Minibinder variants against a MoaD/ThiS family protein

The target was a MoaD/ThiS family protein from Actinomycetota.

Target sequence: MTATVRVPTPLRTATDGAATVEAEGTTLRGVLDDLERQHPGIAERLLDDSGDLRRFVNIFVEDEDVRFQNGLDMAVPDGSTVSIIPAVAGGSTDDGV

Starting binder: SLFRRLRELAEKIMRDLVLSKDQRLMMEYLIAYASYGIANGGRLSEEDQEEISALMRNILREDIGPFHDEFRALFEEFEEWRRQ

Here is the predicted structure of the unmutated complex.
Amino acid sequence: MTATVRVPTPLRTATDGAATVEAEGTTLRGVLDDLERQHPGIAERLLDDSGDLRRFVNIFVEDEDVRFQNGLDMAVPDGSTVSIIPAVAGGSTDDGV
Amino acid sequence: SLFRRLRELAEKIMRDLVLSKDQRLMMEYLIAYASYGIANGGRLSEEDQEEISALMRNILREDIGPFHDEFRALFEEFEEWRRQ
Repeated sequence: MTATVRVPTPLRTATDGAATVEAEGTTLRGVLDDLERQHPGIAERLLDDSGDLRRFVNIFVEDEDVRFQNGLDMAVPDGSTVSIIPAVAGGSTDDGV
Repeated sequence: SLFRRLRELAEKIMRDLVLSKDQRLMMEYLIAYASYGIANGGRLSEEDQEEISALMRNILREDIGPFHDEFRALFEEFEEWRRQ
């Protein structure tokens, strides 16, 4: 099972500048493990010491926000797109700026 | 440049304040975006700009002590820059 991982700009130094990386796995955890194997150092930018996604980082499998699904155990269908979003606004209101 | 000012402010905040783990990571990511902007001649995609905007809004909700007004001013400059 192969997914296309979209790598955001601040993480591309870990992927030799690549904006997308093909990764194998049937779950998000498996895809991220394969991504780390291909590009060591990238998983520590996405996951905390407990192995959970960092609070301000999010990932979408296709258009589904993984935090409202099974998190890292979410199924990744063959040929799907996995989008890494390194900064999310958690429903913030404009504070005058 | 704007990205140099962003990086310098984030570095100053990390140096001068005791930050939570999440606050430190937010500053580290802002530094990474700013460093990329510097290396890329100040050019960022619309996606990158939206991500920086979201990050800065999250930081403005944190307690960053005496740096709040300076950070807000820089955020306003960034928002105006990307709307051009």

All structures and binding outcomes here were computed, and none was measured.

The first variant, Asp22Glu/Tyr29Ala/Asp48Glu, was predicted to bind far worse than the starting design. On the binder's second helix, Asp22 had formed a salt bridge with target Arg55, while Tyr29 had rested against target Phe56 and Pro86 and hydrogen-bonded to the backbone of Arg45. Binder Asp48, on the third helix, had hydrogen-bonded to target Thr9. The variant could not be placed reliably on the target. Removing the ring or lengthening either acid could have hurt, but their effects could not be separated.

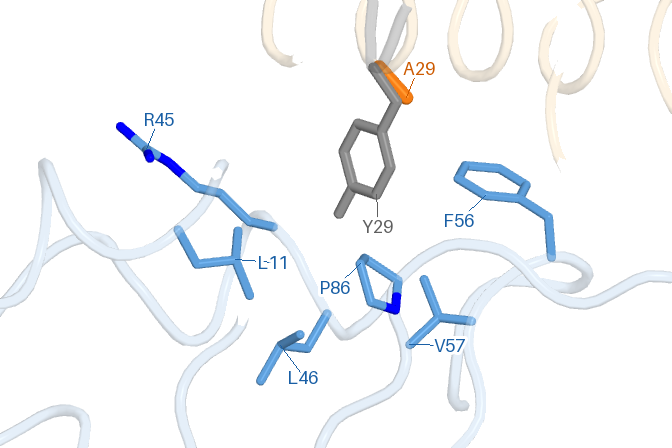
Tyr29Ala overlaid on the earlier pose, with the old side chain gray, the new one orange, and target residues including Arg45, Phe56 and Pro86 blue. Here and below, any dashes link polar atoms that lie close in one sampled model; some don't hold up in repeat predictions, and the text doesn't count them.

Tyr29Asp alone was expected to leave the binder much less able to bind, and it gave no trustworthy pose. Aspartate is too short to cover target Phe56 and Pro86 as tyrosine had, and burying its charge against that nonpolar surface would probably be costly.

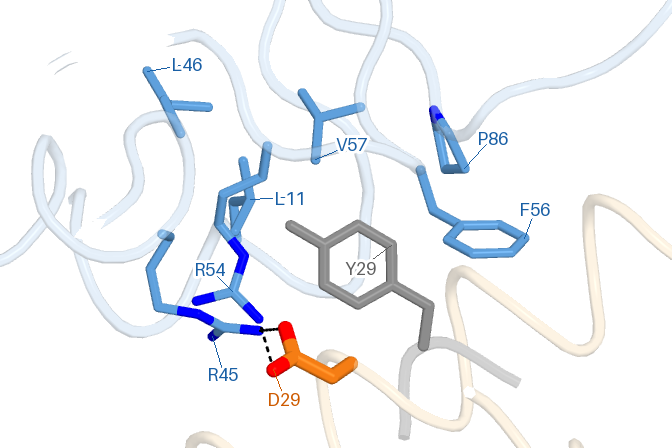
Tyr29Asp with target residues including Leu11, Arg45, Phe56 and Pro86.

Leu25Arg had a strongly unfavorable effect on modelled binding. Binder Leu25, one helical turn from position 29, had lain against Arg54 and Phe56 in a target loop. Where the arginine would sit was uncertain, but it plausibly sacrificed hydrophobic packing while bringing a positive charge toward target Arg54.

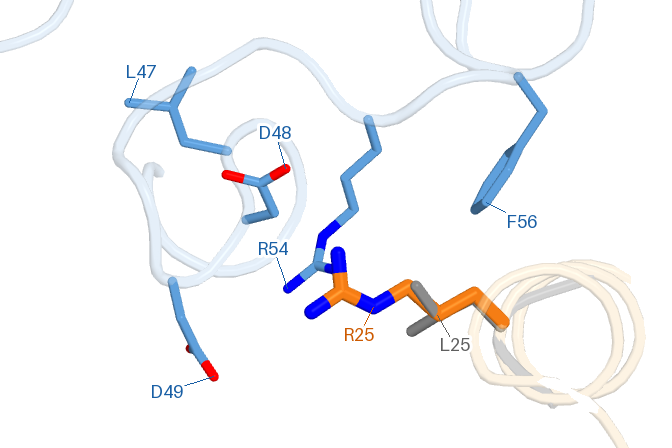
Leu25Arg overlaid on the earlier pose, with target residues including Asp49, Arg54 and Phe56.

The affinity of Tyr29His/Tyr33Arg/Glu51Val was estimated to be far below that of the current lead, still the starting design. Binder Tyr29 and Glu51 had both touched target Pro86, and binder Tyr33 had covered target Pro10. No dependable complex emerged. Aromatic rings pack well against proline, so losing the tyrosines was a reasonable suspect, although no single mutation could be blamed.

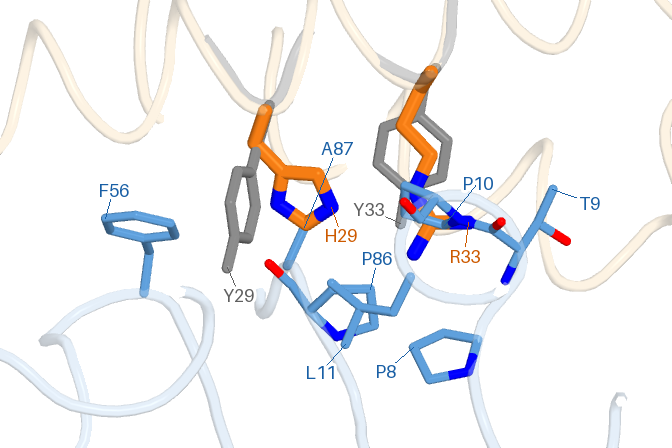
Tyr29His and Tyr33Arg overlaid on the earlier pose, with target residues including Pro10, Phe56 and Pro86.

Leu55Ile was judged by the prediction to bind worse than the current lead. Leu55, on the binder's third helix, had only grazed target Ala87, and the variant's placement was uncertain, so the contacts did not explain the loss. Isoleucine branches close to the backbone and may have suited this helix less well.

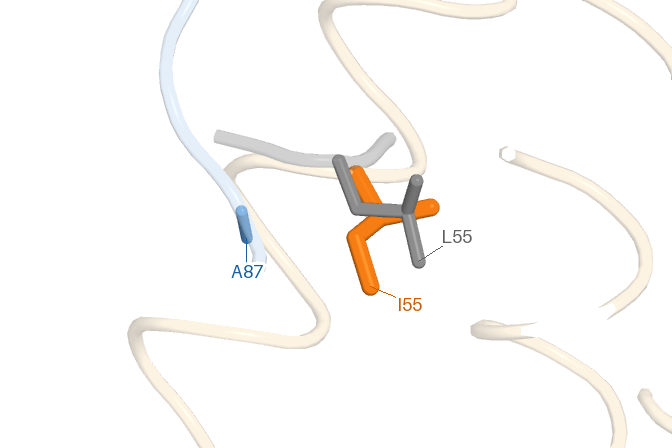
Leu55Ile with target Ala87.

Glu51Arg was predicted to weaken the binder's hold on the target. Glu51, also on the binder's third helix, had leaned on target Pro86, and the arginine version had no reliable pose. No salt bridge had been present to lose, so whether the added length or the reversed charge mattered remained open.

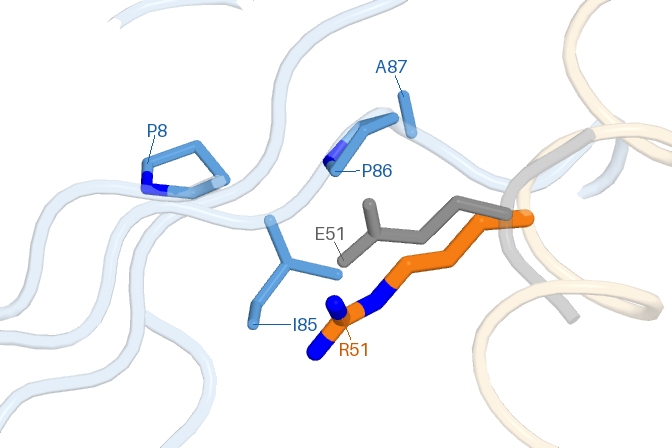
Glu51Arg with target Pro8, Ile85, Pro86 and Ala87.

For Lys21His, the computed effect on binding was unfavorable. Lys21, on the binder's second helix, had made a salt bridge with target Asp49. The new contacts could not be established, but histidine is shorter and mostly uncharged at neutral pH, so it was probably a poorer partner for an acid.

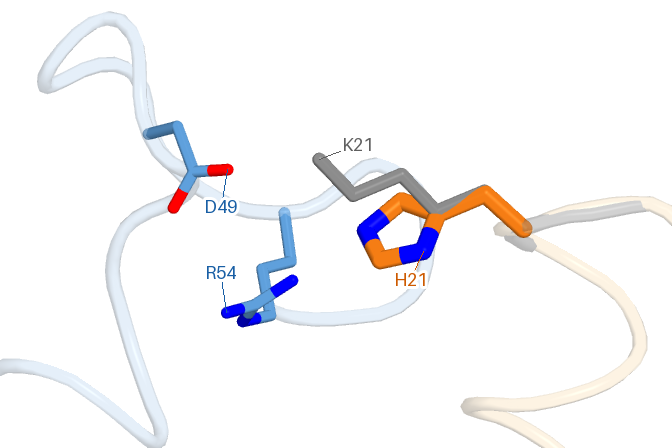
Lys21His overlaid on the earlier pose, with target Asp49 and Arg54.

Asp22Tyr/Glu47Tyr/Asn58Tyr had a much lower predicted affinity than the current lead. Binder Asp22 and Glu47 had paired with target Arg55 and Arg6, respectively, and binder Asn58 had hydrogen-bonded to the backbone of target Val88. The variant found no convincing pose. Lost polar interactions and crowding by the new rings were both possible causes, and neither could be pinned on one position.

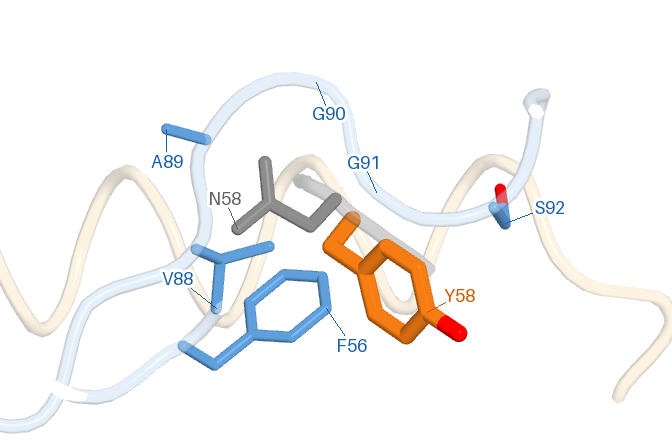
Asn58Tyr with target residues including Phe56, Val88 and Ala89.

Tyr36Ala/Glu47Arg/Leu60Lys came out about equivalent to the current lead in predicted binding. Binder Tyr36 had packed against target Thr9, which alanine only brushed. At binder position 47, arginine replaced the salt bridge to target Arg6 with a nearby like charge, while position 60 made no lasting contact before or after.

Elsewhere, binder Ala54 lost touch with target Ala89, but target Arg55 gained a hydrogen bond from binder Asn58 and a salt bridge from binder Asp63. The gains may have offset the losses. These mutations were not kept, and the starting design remained the current lead.

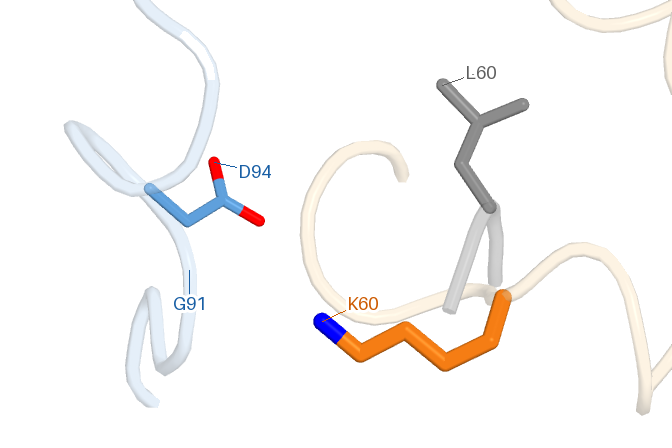
Leu60Lys with target Gly91 and Asp94, the earlier binder overlaid on the new pose.

Tyr29Trp was expected to make the binder far better able to bind, and it became the current lead. Tryptophan gave up tyrosine's hydrogen bond to the backbone of target Arg45, kept the packing against Phe56 and Pro86, and also reached target Pro8, Pro10, Leu11 and Val57. The larger indole ring apparently filled this nonpolar patch well enough to outweigh the lost bond, which also fitted the poor predictions for variants carrying alanine, aspartate or histidine here.

The surrounding contacts shifted too. Binder Met26, Leu55 and Asn58 settled against target Arg55, Pro86 and Phe56, respectively. Binder Ala54 left target Ala89, and binder Asn58 lost its hydrogen bond to the backbone of target Val88.

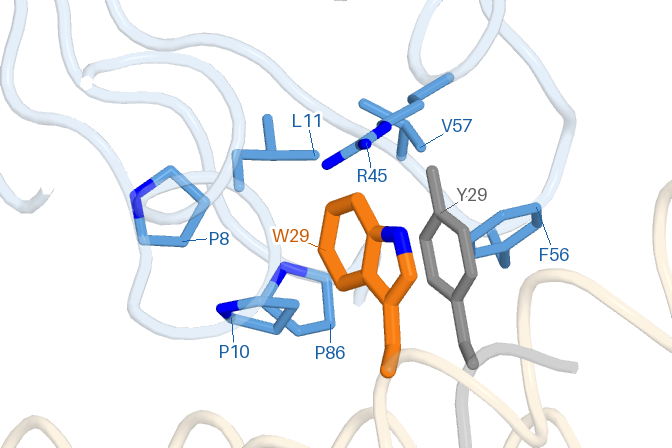
Tyr29Trp with target Pro8, Pro10, Leu11, Arg45, Phe56, Val57 and Pro86.

Tyr36Glu/Glu50Phe/Glu76Arg had a favorable effect on computed binding, and all three mutations were carried forward with Trp29. Binder Glu36 lay against target Thr9 as tyrosine had. Binder position 50 went from no consistent contact to a light touch on target Val88, and position 76, on the binder's fourth helix, had no steady partner either way. Extra nonpolar contact or altered surface charge might have helped, but these small changes neither explained the gain clearly nor singled out a mutation.

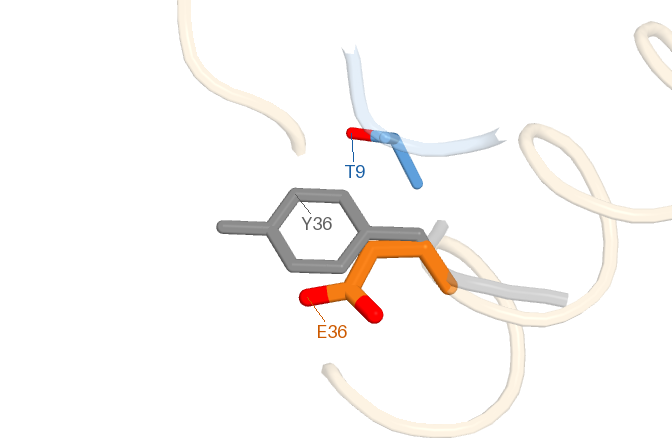
Tyr36Glu with target Thr9.

The affinity of Glu36His was estimated to be close to that of the current lead, so Glu36 stayed. Both side chains rested on target Thr9 from the binder's second helix. Along with the earlier alanine-containing variant, this suggested a tolerant position with no particular need for a negative charge.

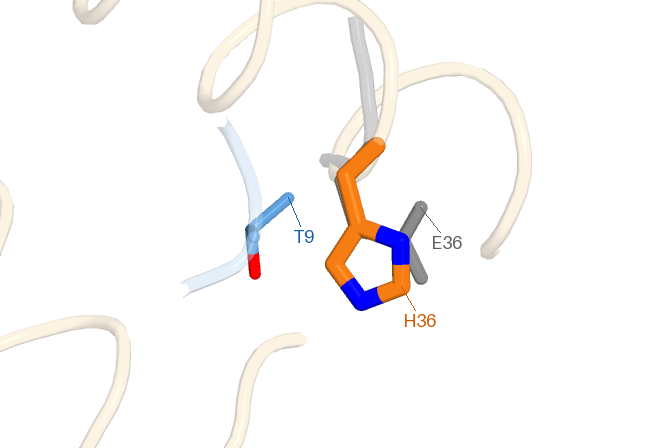
Glu36His with target Thr9.

Glu51Ile was predicted to bind far worse than the current lead. Glutamate and isoleucine both contacted Ile85 and Pro86 on a target strand, so the contacts did not account for the drop. Arginine had also fared poorly at binder position 51, as had a combination containing valine. Glutamate's charge and flexible, helix-friendly shape may both have mattered, even beside nonpolar neighbors.

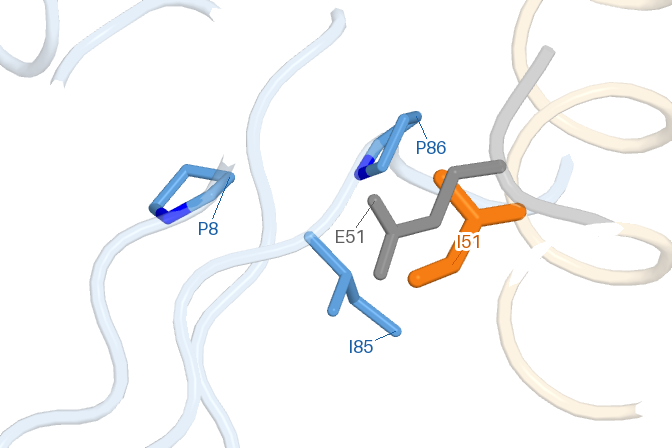
Glu51Ile with target Pro8, Ile85 and Pro86.

Trp29Tyr/Arg61Tyr/Glu62Gln was expected to leave the binder much less able to engage the target. Binder Tyr29 recovered the hydrogen bond to the backbone of target Arg45 but did not reach Pro8 or Val57. Binder position 61 lost its faint contact with target Ala89 and Gly90, and neutralizing Glu62, in a binder loop, removed a salt bridge to target Arg55.

Binder Asp22 also parted from target Arg55, and binder Glu51 from target Pro86, although binder Lys21 and Ala54 gained contacts with target Asp49 and Ala87, respectively. Given the earlier single mutation at position 29, losing tryptophan probably contributed, but the share of the other two mutations was unknown.

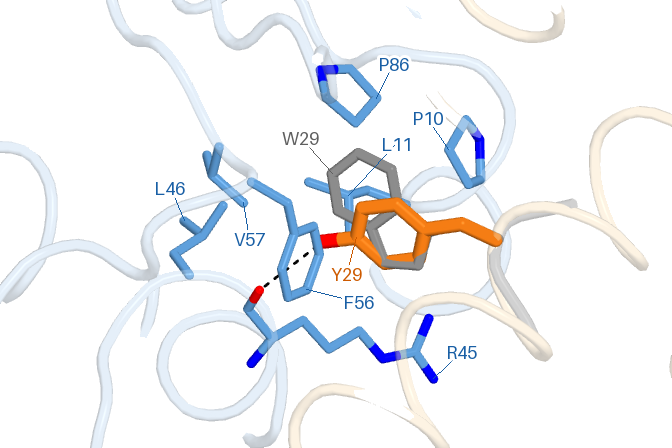
Trp29Tyr with target residues including Pro10, Arg45, Phe56, Val57 and Pro86.

The modelled effect of Trp29Met on binding was strongly unfavorable. Methionine still met target Pro10, Phe56 and Pro86, but no longer Pro8, Leu11 or Val57. Packing was also lost between binder Asp22 and target Arg55, and between binder Leu55 and target Pro86. Hydrophobicity alone seemed insufficient here, probably because a thin, flexible chain could not fill the space of a broad, rigid ring.

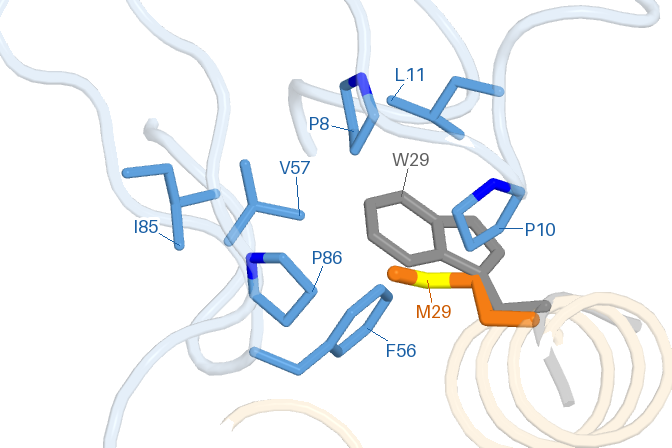
Trp29Met with target residues including Pro8, Pro10, Leu11, Phe56, Val57 and Pro86.

Asp22Thr had a higher predicted affinity than the current lead and was kept. Binder Asp22 had formed salt bridges with target Arg54 and Arg55 and lain against Arg55. Threonine hydrogen-bonded to Arg54, stayed against Arg55 and added contact with target Phe56, while binder Lys21 stopped packing against target Arg54. With both a hydroxyl and a methyl group, threonine may have matched this partly charged, partly aromatic loop better. Exposed salt bridges often contribute little because water competes for both partners.

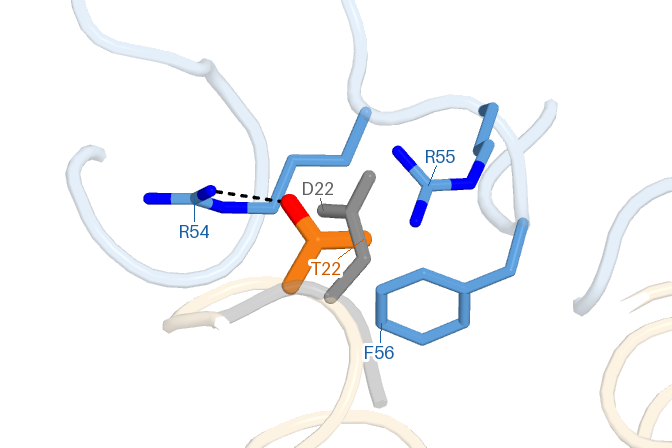
Asp22Thr with target Arg54, Arg55 and Phe56.

The best design overall carried Asp22Thr/Tyr29Trp/Tyr36Glu/Glu50Phe/Glu76Arg. It was predicted to bind far better than the starting design, with a confidently modelled interface.

Final binder: SLFRRLRELAEKIMRDLVLSKTQRLMMEWLIAYASEGIANGGRLSEEDQFEISALMRNILREDIGPFHDEFRALFREFEEWRRQ

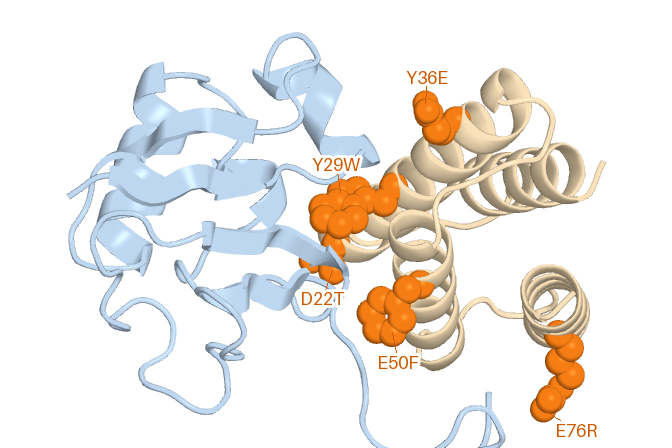
The whole final complex, with the target pale blue, the binder pale orange, and side chains that differ from the start as orange spheres.

Above all, the predictions favored tryptophan at binder position 29, covering the target patch of Pro8, Pro10, Leu11, Phe56, Val57 and Pro86. In the final model, largely nonpolar side chains surrounded it: binder Leu25, Met26 and Leu55 on target Phe56, binder Ala32 and Tyr33 on target Pro10, and binder Tyr33, Ala54 and Leu55 on target Pro86. Of these, only Leu25 and Leu55 were changed individually, and leucine was preferred both times.

Around that core, the predictions favored a small, hydrogen-bonding threonine at binder position 22, glutamate at 51 and lysine at 21, which finally paired with target Glu44 despite lying near target Arg54. Binder Asn58 bonded to the backbone of target Ala87 and binder Glu62 paired with target Arg55, though neither was tested alone. Binder position 36 appeared permissive, and Phe50 and Arg76 were supported only as part of a group.

The changes to avoid, by these predictions, were smaller or charged side chains at binder position 29, arginine at 25 or 51, isoleucine at 51 or 55, and histidine at 21.